# Shaping an antibody against an ATP-grasp protein

An arginine projects from a helix in the middle of this site, a positive charge among acidic and hydrophobic neighbours. It belongs to an ATP-grasp domain-containing protein from Enterobacteriaceae, and the binder facing it is an antibody Fv.

Target sequence: LPGPEFSIDILADKGEILAAVGRRKEGAIQYLVNEGSAWELACDCARVMKADGLVNVQTRNDVNGNPVLLETNMRPSGGVGYTLHSGVNLPGLFAAFKLGLMSEDAVIQSARNTFSPVAVRSITDVIVYPESLSNHLN

Starting antibody: VH: QVQLVQSGAEVKKPGASVKVSCKASGYTFNSKPINWVRQAPGQGLEWIGWIYPLFNVPKYNEKFKGRVTMTRDTSISTAYMELSRLRSDDTAVYYCATERKSYEYGLYYWGQGTLVTVSS VL: DIQMTQSPSSLSASVGDRVTITCKASQNRRYYFAWFQQKPGKAPKALIYSADTLVSGVPSRFSGSGSGTDFTLTISSLQPEDFATYYCQQDYYNIITFGQGTKLEIK

Folding the sequences together gives this model.
């Protein structure tokens, strides 16, 4: 599977997709997406599984560019924080939905209206001290 | 150009079974559920169920559970609906239909329909 | 369970009229709501999805509105090709239900 790899974080309500943001991983750069075949496969997987809450689906493209499922996790990805740069705050929407502060319609509308397809550089800046290469940036 | 092309009309006797096919082209067959909807003469639309081809997972309207089987052959991008123990009130046009995109929740693409007539 | 009441069951109108068809759902699910047009002998054709979003290629005289349980389809200036039967649809946790239909006839 040559790739690219995608990690798609999904807010679902018993198989209904309220919001989803994907990260297409190309080296140190991650492109934020809310469409495309990998994003749709991930959402459809969550739909079939009747996923509830914040879940993550990972895919990787084959030699023909078709997405293949790698993994499903009943938790947000470790990189869900990068998805905030799209303007879609999945953990925040989940909390607001569960607390009754936002209706289903409001969550869907918010996710659709705020999404921005940006790219983020997934790097750790290293401040080099004479004695250490420890990472202090972020 | 997405197309759903269905098998031809069928005439069956009560008690028989019918298997209708729906061949998809112009999109990734595995990625969207194929829905089956029927319409009796002069009546409204009635959802029968769907099958998700990639996962081979069907969901049936309870009214038809026990008499309907939905299958697919991914190598030829074709979905099938089989209805058994046919009765005269199963006479209808049977449609396959699918979504355009996840998140849109609408049956955007429709087959041309297959008339199934059940008579003695 | 899911109940949808579509009204009127039939409607007579003239070319150029503004026509409104309503569908009352038992559930508050606007993003899972669609409208279809069907002419005799033909498959249904999608008009509106997500209650208010026009399907590509559908004339702009068609519009949808509503949220919660009350949904409307409006044709702003009726054309001869618009005489057909119209259906609403709701998807509720992967169970699809159609309204009873509204037959729109020429006056």
């Amino acid at each position: 599977l040559p790739g690219p790899e995608f990690s798609i974080d999904i807010l679902a309500d018993k198989g209904e997709i309220l919001a989803a943001v994907g990260r297409r991983k190309e080296g140190a750069i991650q492109y934020l997406v809310n469409e495309g075949s990998a994003w749709e496969l991930a959402c459809d997987c969550a739909r079939v599984m009747k996923a509830d809450g914040l879940v993550n689906v990972q895919t990787r493209n084959d030699v023909n560019g078709n997405p293949v499922l790698l993994e499903t996790n009943m938790r947000p990805s470790g990189g869900v924080g990068y998805t905030l740069h799209s303007g879609v705050n999945l953990p925040g929407l989940f909390a607001a939905f569960k607390l009754g502060l936002m209706s289903e319609d409001a969550v869907i509308q918010s996710a659709r209206n705020t999404f921005s397809p940006v790219a983020v550089r997934s790097i750790t800046d290293v401040i080099v001290y004479p004695e250490s290469l420890s990472n202090h940036l972020n | 150009q997405v197309q759903l092309v269905q098998s031809g009309a069928e005439v069956k006797k009560p008690g028989a079974s019918v298997k209708v096919s729906c061949k998809a082209s112009g999109y990734t067959f595995n990625s969207k559920p194929i829905n089956w909807v029927r319409q009796a003469p002069g009546q409204g639309l009635e959802w029968i169920g769907w099958i998700y081809p990639l996962f081979n997972v069907p969901k049936y309207n309870e009214k038809f559970k026990g008499r309907v089987t939905m299958t697919r052959d991914t190598s030829i991008s074709t979905a099938y609906m089989e209805l058994s123990r046919l009765r005269s009130d199963d006479t209808a046009v049977y449609y396959c239909a699918t979504e355009r995109k996840s998140y849109e929740y609408g049956l955007y693409y429709w087959g041309q329909g297959t008339l199934v007539t059940v008579s003695s | 369970d899911i109940q949808m009441t579509q009204s009127p069951s039939s409607l007579s109108a003239s070319v150029g009229d503004r026509v409104t068809i309503t569908c009352k759902a038992s559930q508050n699910r606007r993003y899972y709501f669609a409208w279809f047009q069907q002419k005799p002998g033909k498959a249904p054709k999608a008009l509106i999805y997500s209650a208010d979003t026009l399907v590509s290629g559908v004339p702009s005289r068609f519009s949808g509105s509503g949220s919660g349980t009350d949904f409307t389809l409006t044709i702003s200036s009726l054309q001869p090709e618009d005489f057909a039967t119209y259906y609403c649809q709701q998807d509720y946790y992967n169970i699809i239900t159609f309204g009873q239909g509204t037959k729109l006839e020429i006056k």

Every structure and outcome here comes from prediction, with nothing measured at the bench. Numbering runs sequentially along each chain rather than following an antibody scheme. Antibody residues are marked heavy or light, and unmarked ones, like that arginine, R47, are the target's. Each trial is compared with the parent sequence, the best design so far.

## R47 and the surrounding aromatics

What happens if we change N to R at light position 94? Predicted affinity falls. Light N94 hydrogen-bonds to R47, whereas the mutant cannot be placed reliably on the target. Repulsion between the arginines is a plausible cause.

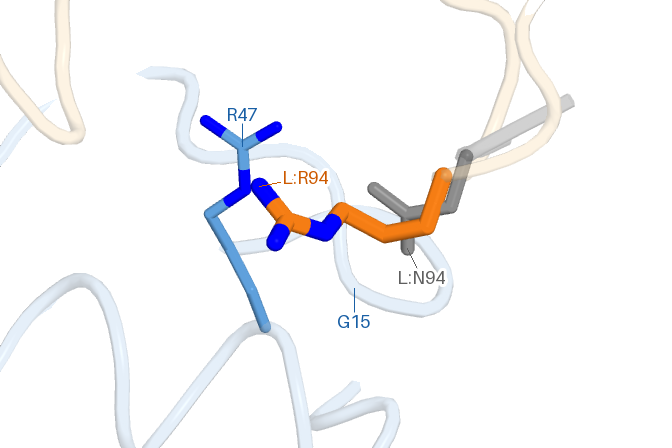
Light N to R at position 94 near G15 and R47, with the old side chain gray, the new one orange and target residues blue. Each close-up shows one of several predicted models, with close polar atoms joined by dashes; the description keeps to bonds found in a majority of the models.

Suppose we combine heavy Y to V at 52, F to M at 55 and Y to F at 103 with light Y to M at 93? The modelled interaction gets much weaker. In the parent sequence, heavy Y52 and heavy F55 rest against V48, heavy Y103 hydrogen-bonds to the L18 backbone, and light Y93 bonds to D13. The mutant yields no trustworthy complex, so we cannot tell which mutation matters most.

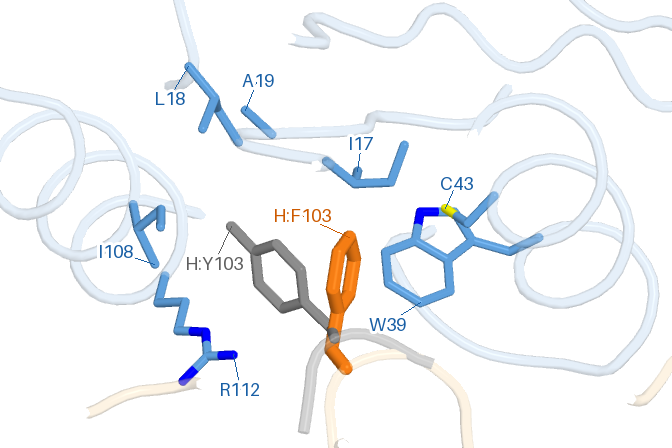
Heavy Y to F at position 103, with I17, L18, W39 and R112.

How about R to H at light position 30 together with Y to W at light 31? Predicted affinity holds about level. Light H30 gives up the salt bridge to D105. Light W31 covers the same helical surface as the tyrosine, but hydrogen-bonds to D105 instead of Q109. This patch seems to tolerate another aromatic, though a gain and a loss could be cancelling. The starting antibody remains the parent sequence.

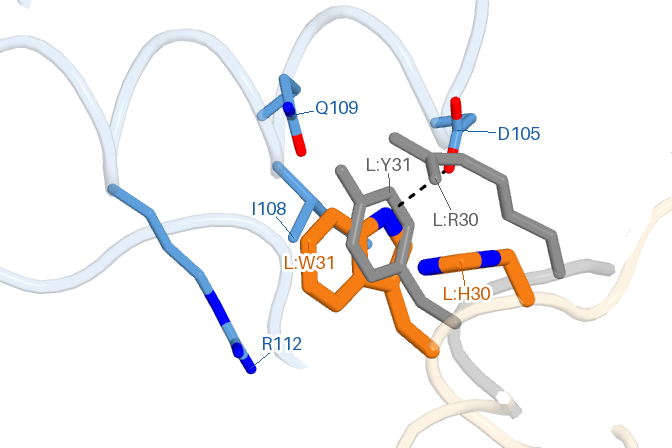
Light R to H at 30 and Y to W at 31, beside D105, I108, Q109 and R112.

## From E16 across to W39

What do you expect from heavy K to R at 101 and Y to D at 103, plus light Y to R at 32? Predicted affinity rises, and all three mutations carry forward. Where the lysine only grazes the target, heavy R101 lies against W39 and bonds to the N34 backbone. Heavy D103 loses the bond to L18 but keeps its backbone bond to R112. Light R32 leaves I108 and forms salt bridges with E16 and E104. This trial alone cannot divide the credit.

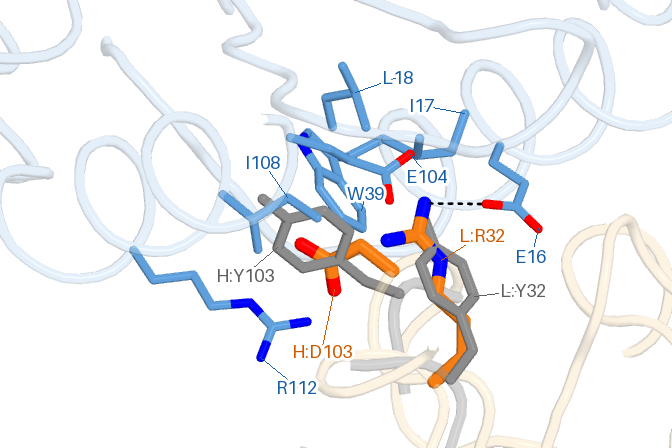
Light Y to R at 32 and heavy Y to D at 103, with target E16, W39, E104 and R112.

What if heavy 103 goes back from D to Y while light 32 goes from R to F? The modelled interaction is essentially unchanged, and the parent sequence stays. Light F32 trades the salt bridges for packing against E16, E104 and I108, while heavy Y103 leans on W39 and R112. Either both mutations are neutral or they offset each other.

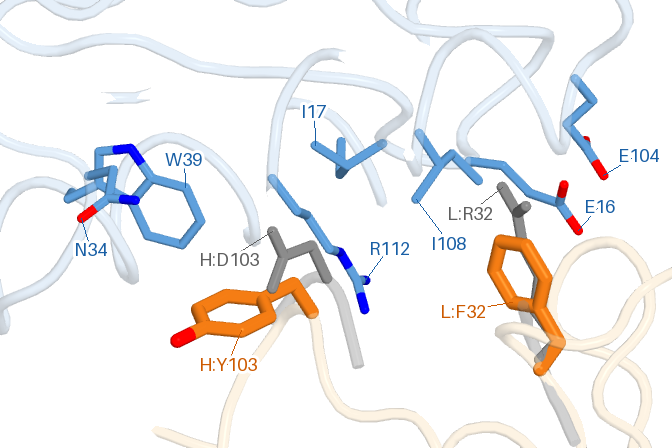
Heavy D to Y at 103 and light R to F at 32, with E16, W39, I108 and R112.

How does N to Y at light position 94 fare? Predicted affinity drops. The ring lies against G15, E16 and R47 and bonds to the G15 backbone, but the hydrogen bond to R47 disappears. Heavy Y105 also loses its packing with R47, and heavy D103 with I17. The bulky ring may be making its contacts at its neighbours' expense.

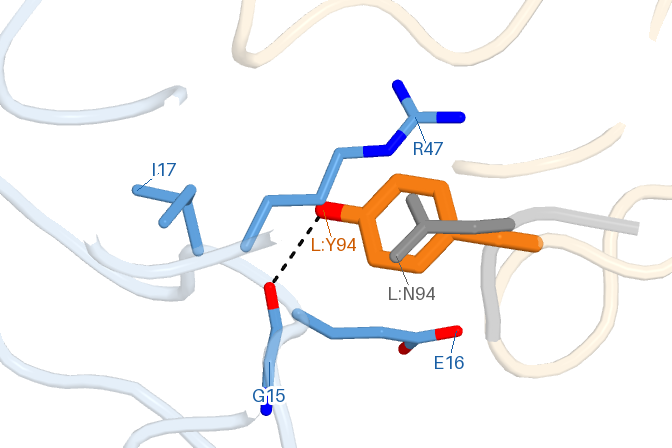
Light N to Y at position 94, among G15, E16, I17 and R47.

Where do we land with heavy F to I at 55 and D to Y at 103, plus light R to K at 32 and S to Y at 50? The modelled interaction weakens sharply. The mutations remove the heavy F55 ring from L41, C45, V48 and L69, and add bulk where light S50 bonds to R112. Either could hurt, but without a dependable structure the cause stays open.

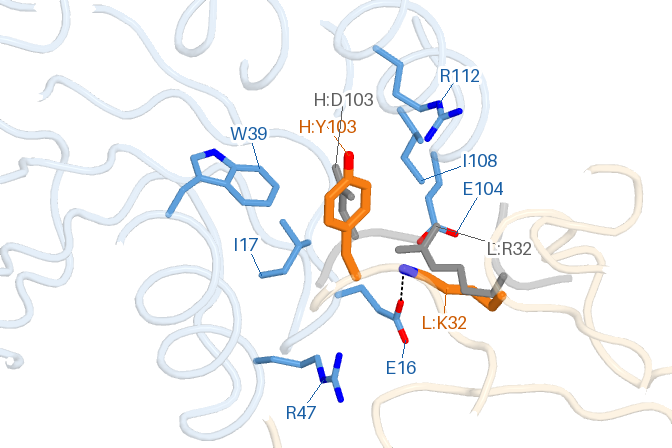
Heavy D to Y at 103 and light R to K at 32, with target E16, W39, E104 and R112.

And heavy T to I at 28, D to N at 103 and E to R at 104? Predicted affinity falls a long way. Heavy I28 only brushes N66, where the threonine sits against S37 and N66. Heavy N103 loses I17, and heavy R104 finds no lasting partner. Removing acids and adding a positive charge near R112 may be unfavorable, although no mutation is isolated here.

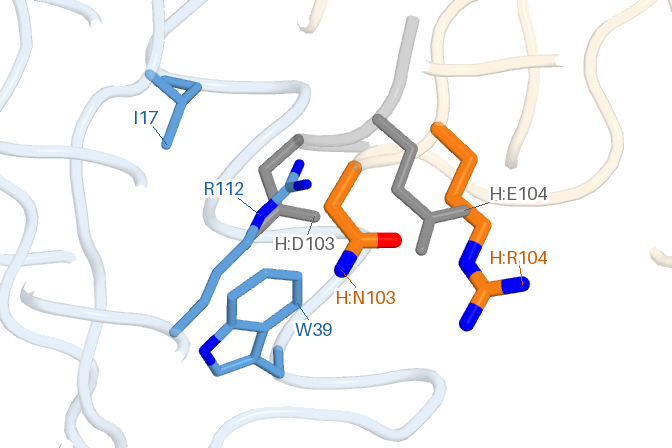
Heavy D to N at 103 and E to R at 104, near I17, W39 and R112.

What does R to F at light position 32 do alone? The modelled interaction gets stronger, giving a new parent sequence. The salt bridges go, but the ring stays against E16 and reaches I108, while light R30 gains a bond to Q109. Covering hydrophobic surface may be worth more here than pairing charges. Since the same mutation brings no gain alongside heavy Y103, the predictions also appear to prefer aspartate at heavy 103.

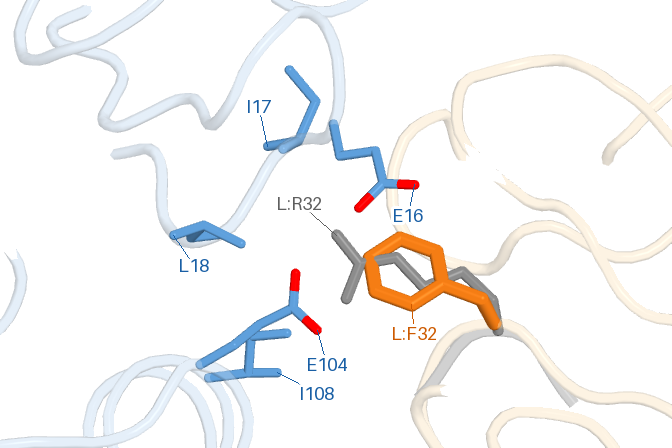
Light R to F at position 32, with target E16, E104 and I108.

## The central helix and its flanks

What follows from T to L at heavy position 28 with N to Q at light 94? Predicted affinity goes up, and both mutations are kept. Heavy L28 settles against P67, whereas the threonine merely skims S37. Light Q94 hydrogen-bonds to the backbone of R47. Glutamine may suit because it adds reach without arginine's charge or tyrosine's bulk, but either mutation could supply the gain.

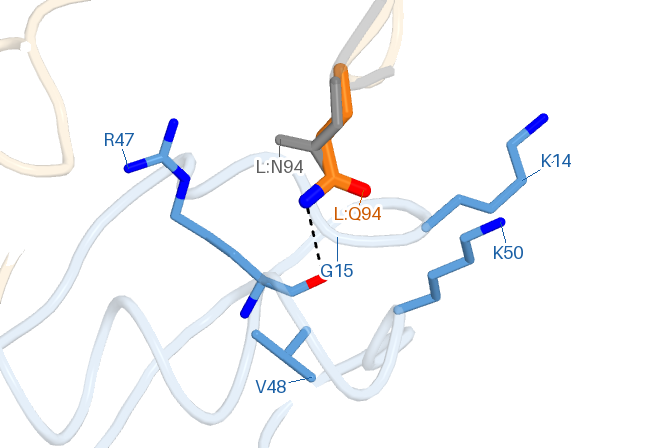
Light N to Q at position 94, near G15, R47, V48 and K50.

Now consider heavy S to N at 31 and D to T at 103, with light Y to Q at 31 and Y to H at 93: which way does it go? The modelled interaction becomes far weaker. Heavy N31 makes only glancing contact, and heavy T103 loses W39 and R112. Light Q31 gains hydrogen bonds but no longer packs against Q109 or R112, and light H93 lets go of D13 and K14. The new polar contacts apparently cannot repay the lost packing.

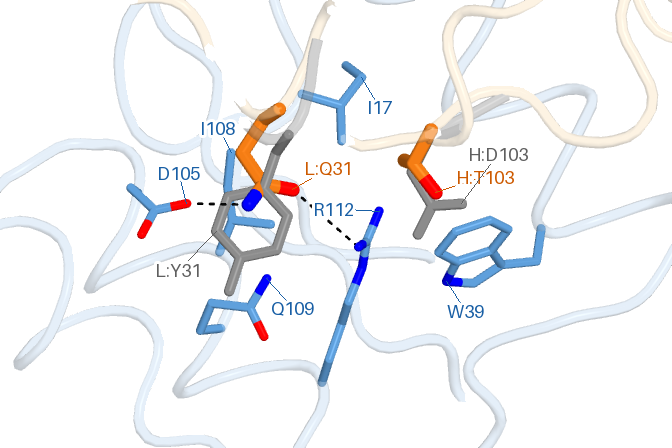
Light Y to Q at 31 and heavy D to T at 103, with I17, W39, D105 and R112.

What about E to W at heavy position 99? Predicted affinity declines. Heavy E99 forms a salt bridge with R47, and tryptophan replaces it with packing. Nearby, heavy S102 gains contact with W39 and C43 but loses its bond to D44. R47 seems better served from this position by an opposite charge than by a large ring.

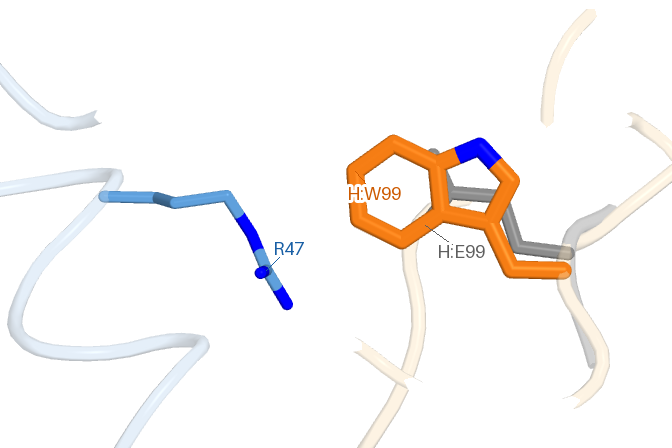
Heavy E to W at position 99, beside R47.

How would you call heavy L to T at 28, L to I at 54 and G to V at 106, with light R to S at 30? The modelled interaction strengthens, and all four enter the parent sequence. Light S30 replaces the salt bridge to D105 with side-chain and backbone hydrogen bonds, and heavy S31 gains a bond to D44. None of the new heavy residues touches the target consistently, and the old leucines' contacts with P67 and L41 are gone. The contacts explain this gain only in part.

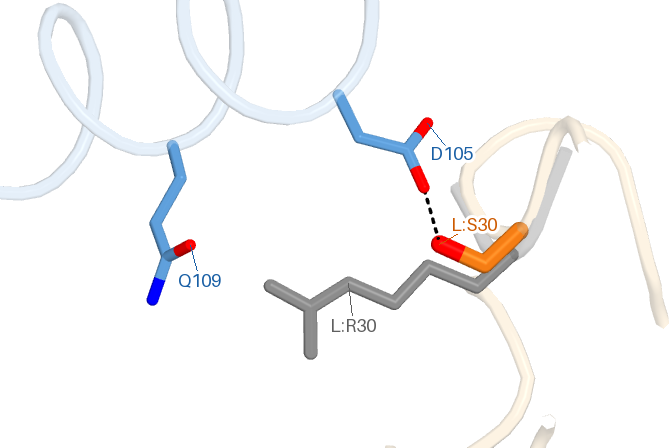
Light R to S at position 30, with D105 and Q109.

What comes of heavy S to N at 102 together with Y to V at 105? Predicted affinity falls steeply. Heavy S102 hydrogen-bonds to E40 and D44, and heavy Y105 to the I17 backbone. The mutant has no reliably modelled binding position, so we can only infer that asparagine may crowd the helix, or that valine cannot do the tyrosine's job.

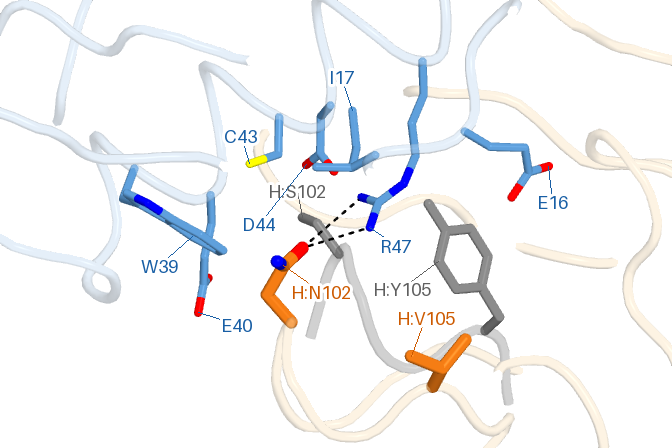
Heavy S to N at 102 and Y to V at 105, with I17, E40, D44 and R47.

## The whole interface

The best design has a much stronger modelled interaction than the start, and its interface is predicted with confidence. It carries heavy L to I at 54, K to R at 101, Y to D at 103 and G to V at 106, with light R to S at 30, Y to F at 32 and N to Q at 94.

Its sequence: VH: QVQLVQSGAEVKKPGASVKVSCKASGYTFNSKPINWVRQAPGQGLEWIGWIYPIFNVPKYNEKFKGRVTMTRDTSISTAYMELSRLRSDDTAVYYCATERRSDEYVLYYWGQGTLVTVSS VL: DIQMTQSPSSLSASVGDRVTITCKASQNRSYFFAWFQQKPGKAPKALIYSADTLVSGVPSRFSGSGSGTDFTLTISSLQPEDFATYYCQQDYYQIITFGQGTKLEIK

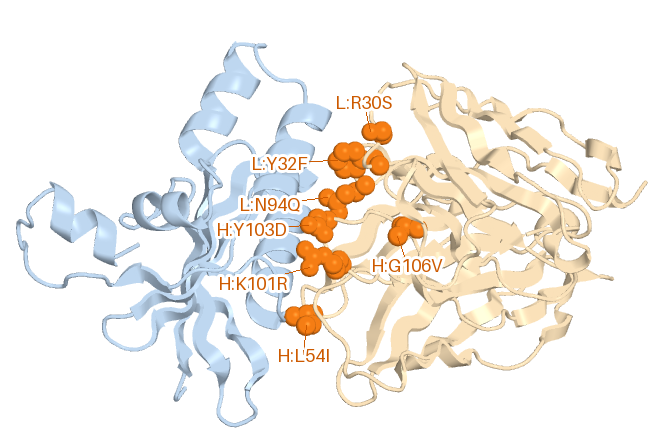
The final complex, with the target pale blue, the antibody pale orange and side chains that differ from the start as orange spheres.

So what does this target want? Around R47, the predictions favor an acid at heavy 99 and a neutral amide at light 94. They favor aromatic cover on either side: heavy F55 over the V48 patch, light Y31 and light F32 against I108, and light Y93 along D13, K14 and E16. Near W39 and E40, the preferred loop has arginine at heavy 101, a small hydrogen-bonding serine at heavy 102 and aspartate at heavy 103, with heavy Y105 reaching the I17 backbone. At light 30, serine is enough to engage D105.

The predictions disfavor arginine or tyrosine at light 94 and tryptophan at heavy 99, each tested alone. Grouped mutations, whose individual roles are less certain, also warn against stripping out interface aromatics, bringing positive charge toward R112, or replacing heavy S102 and heavy Y105 together.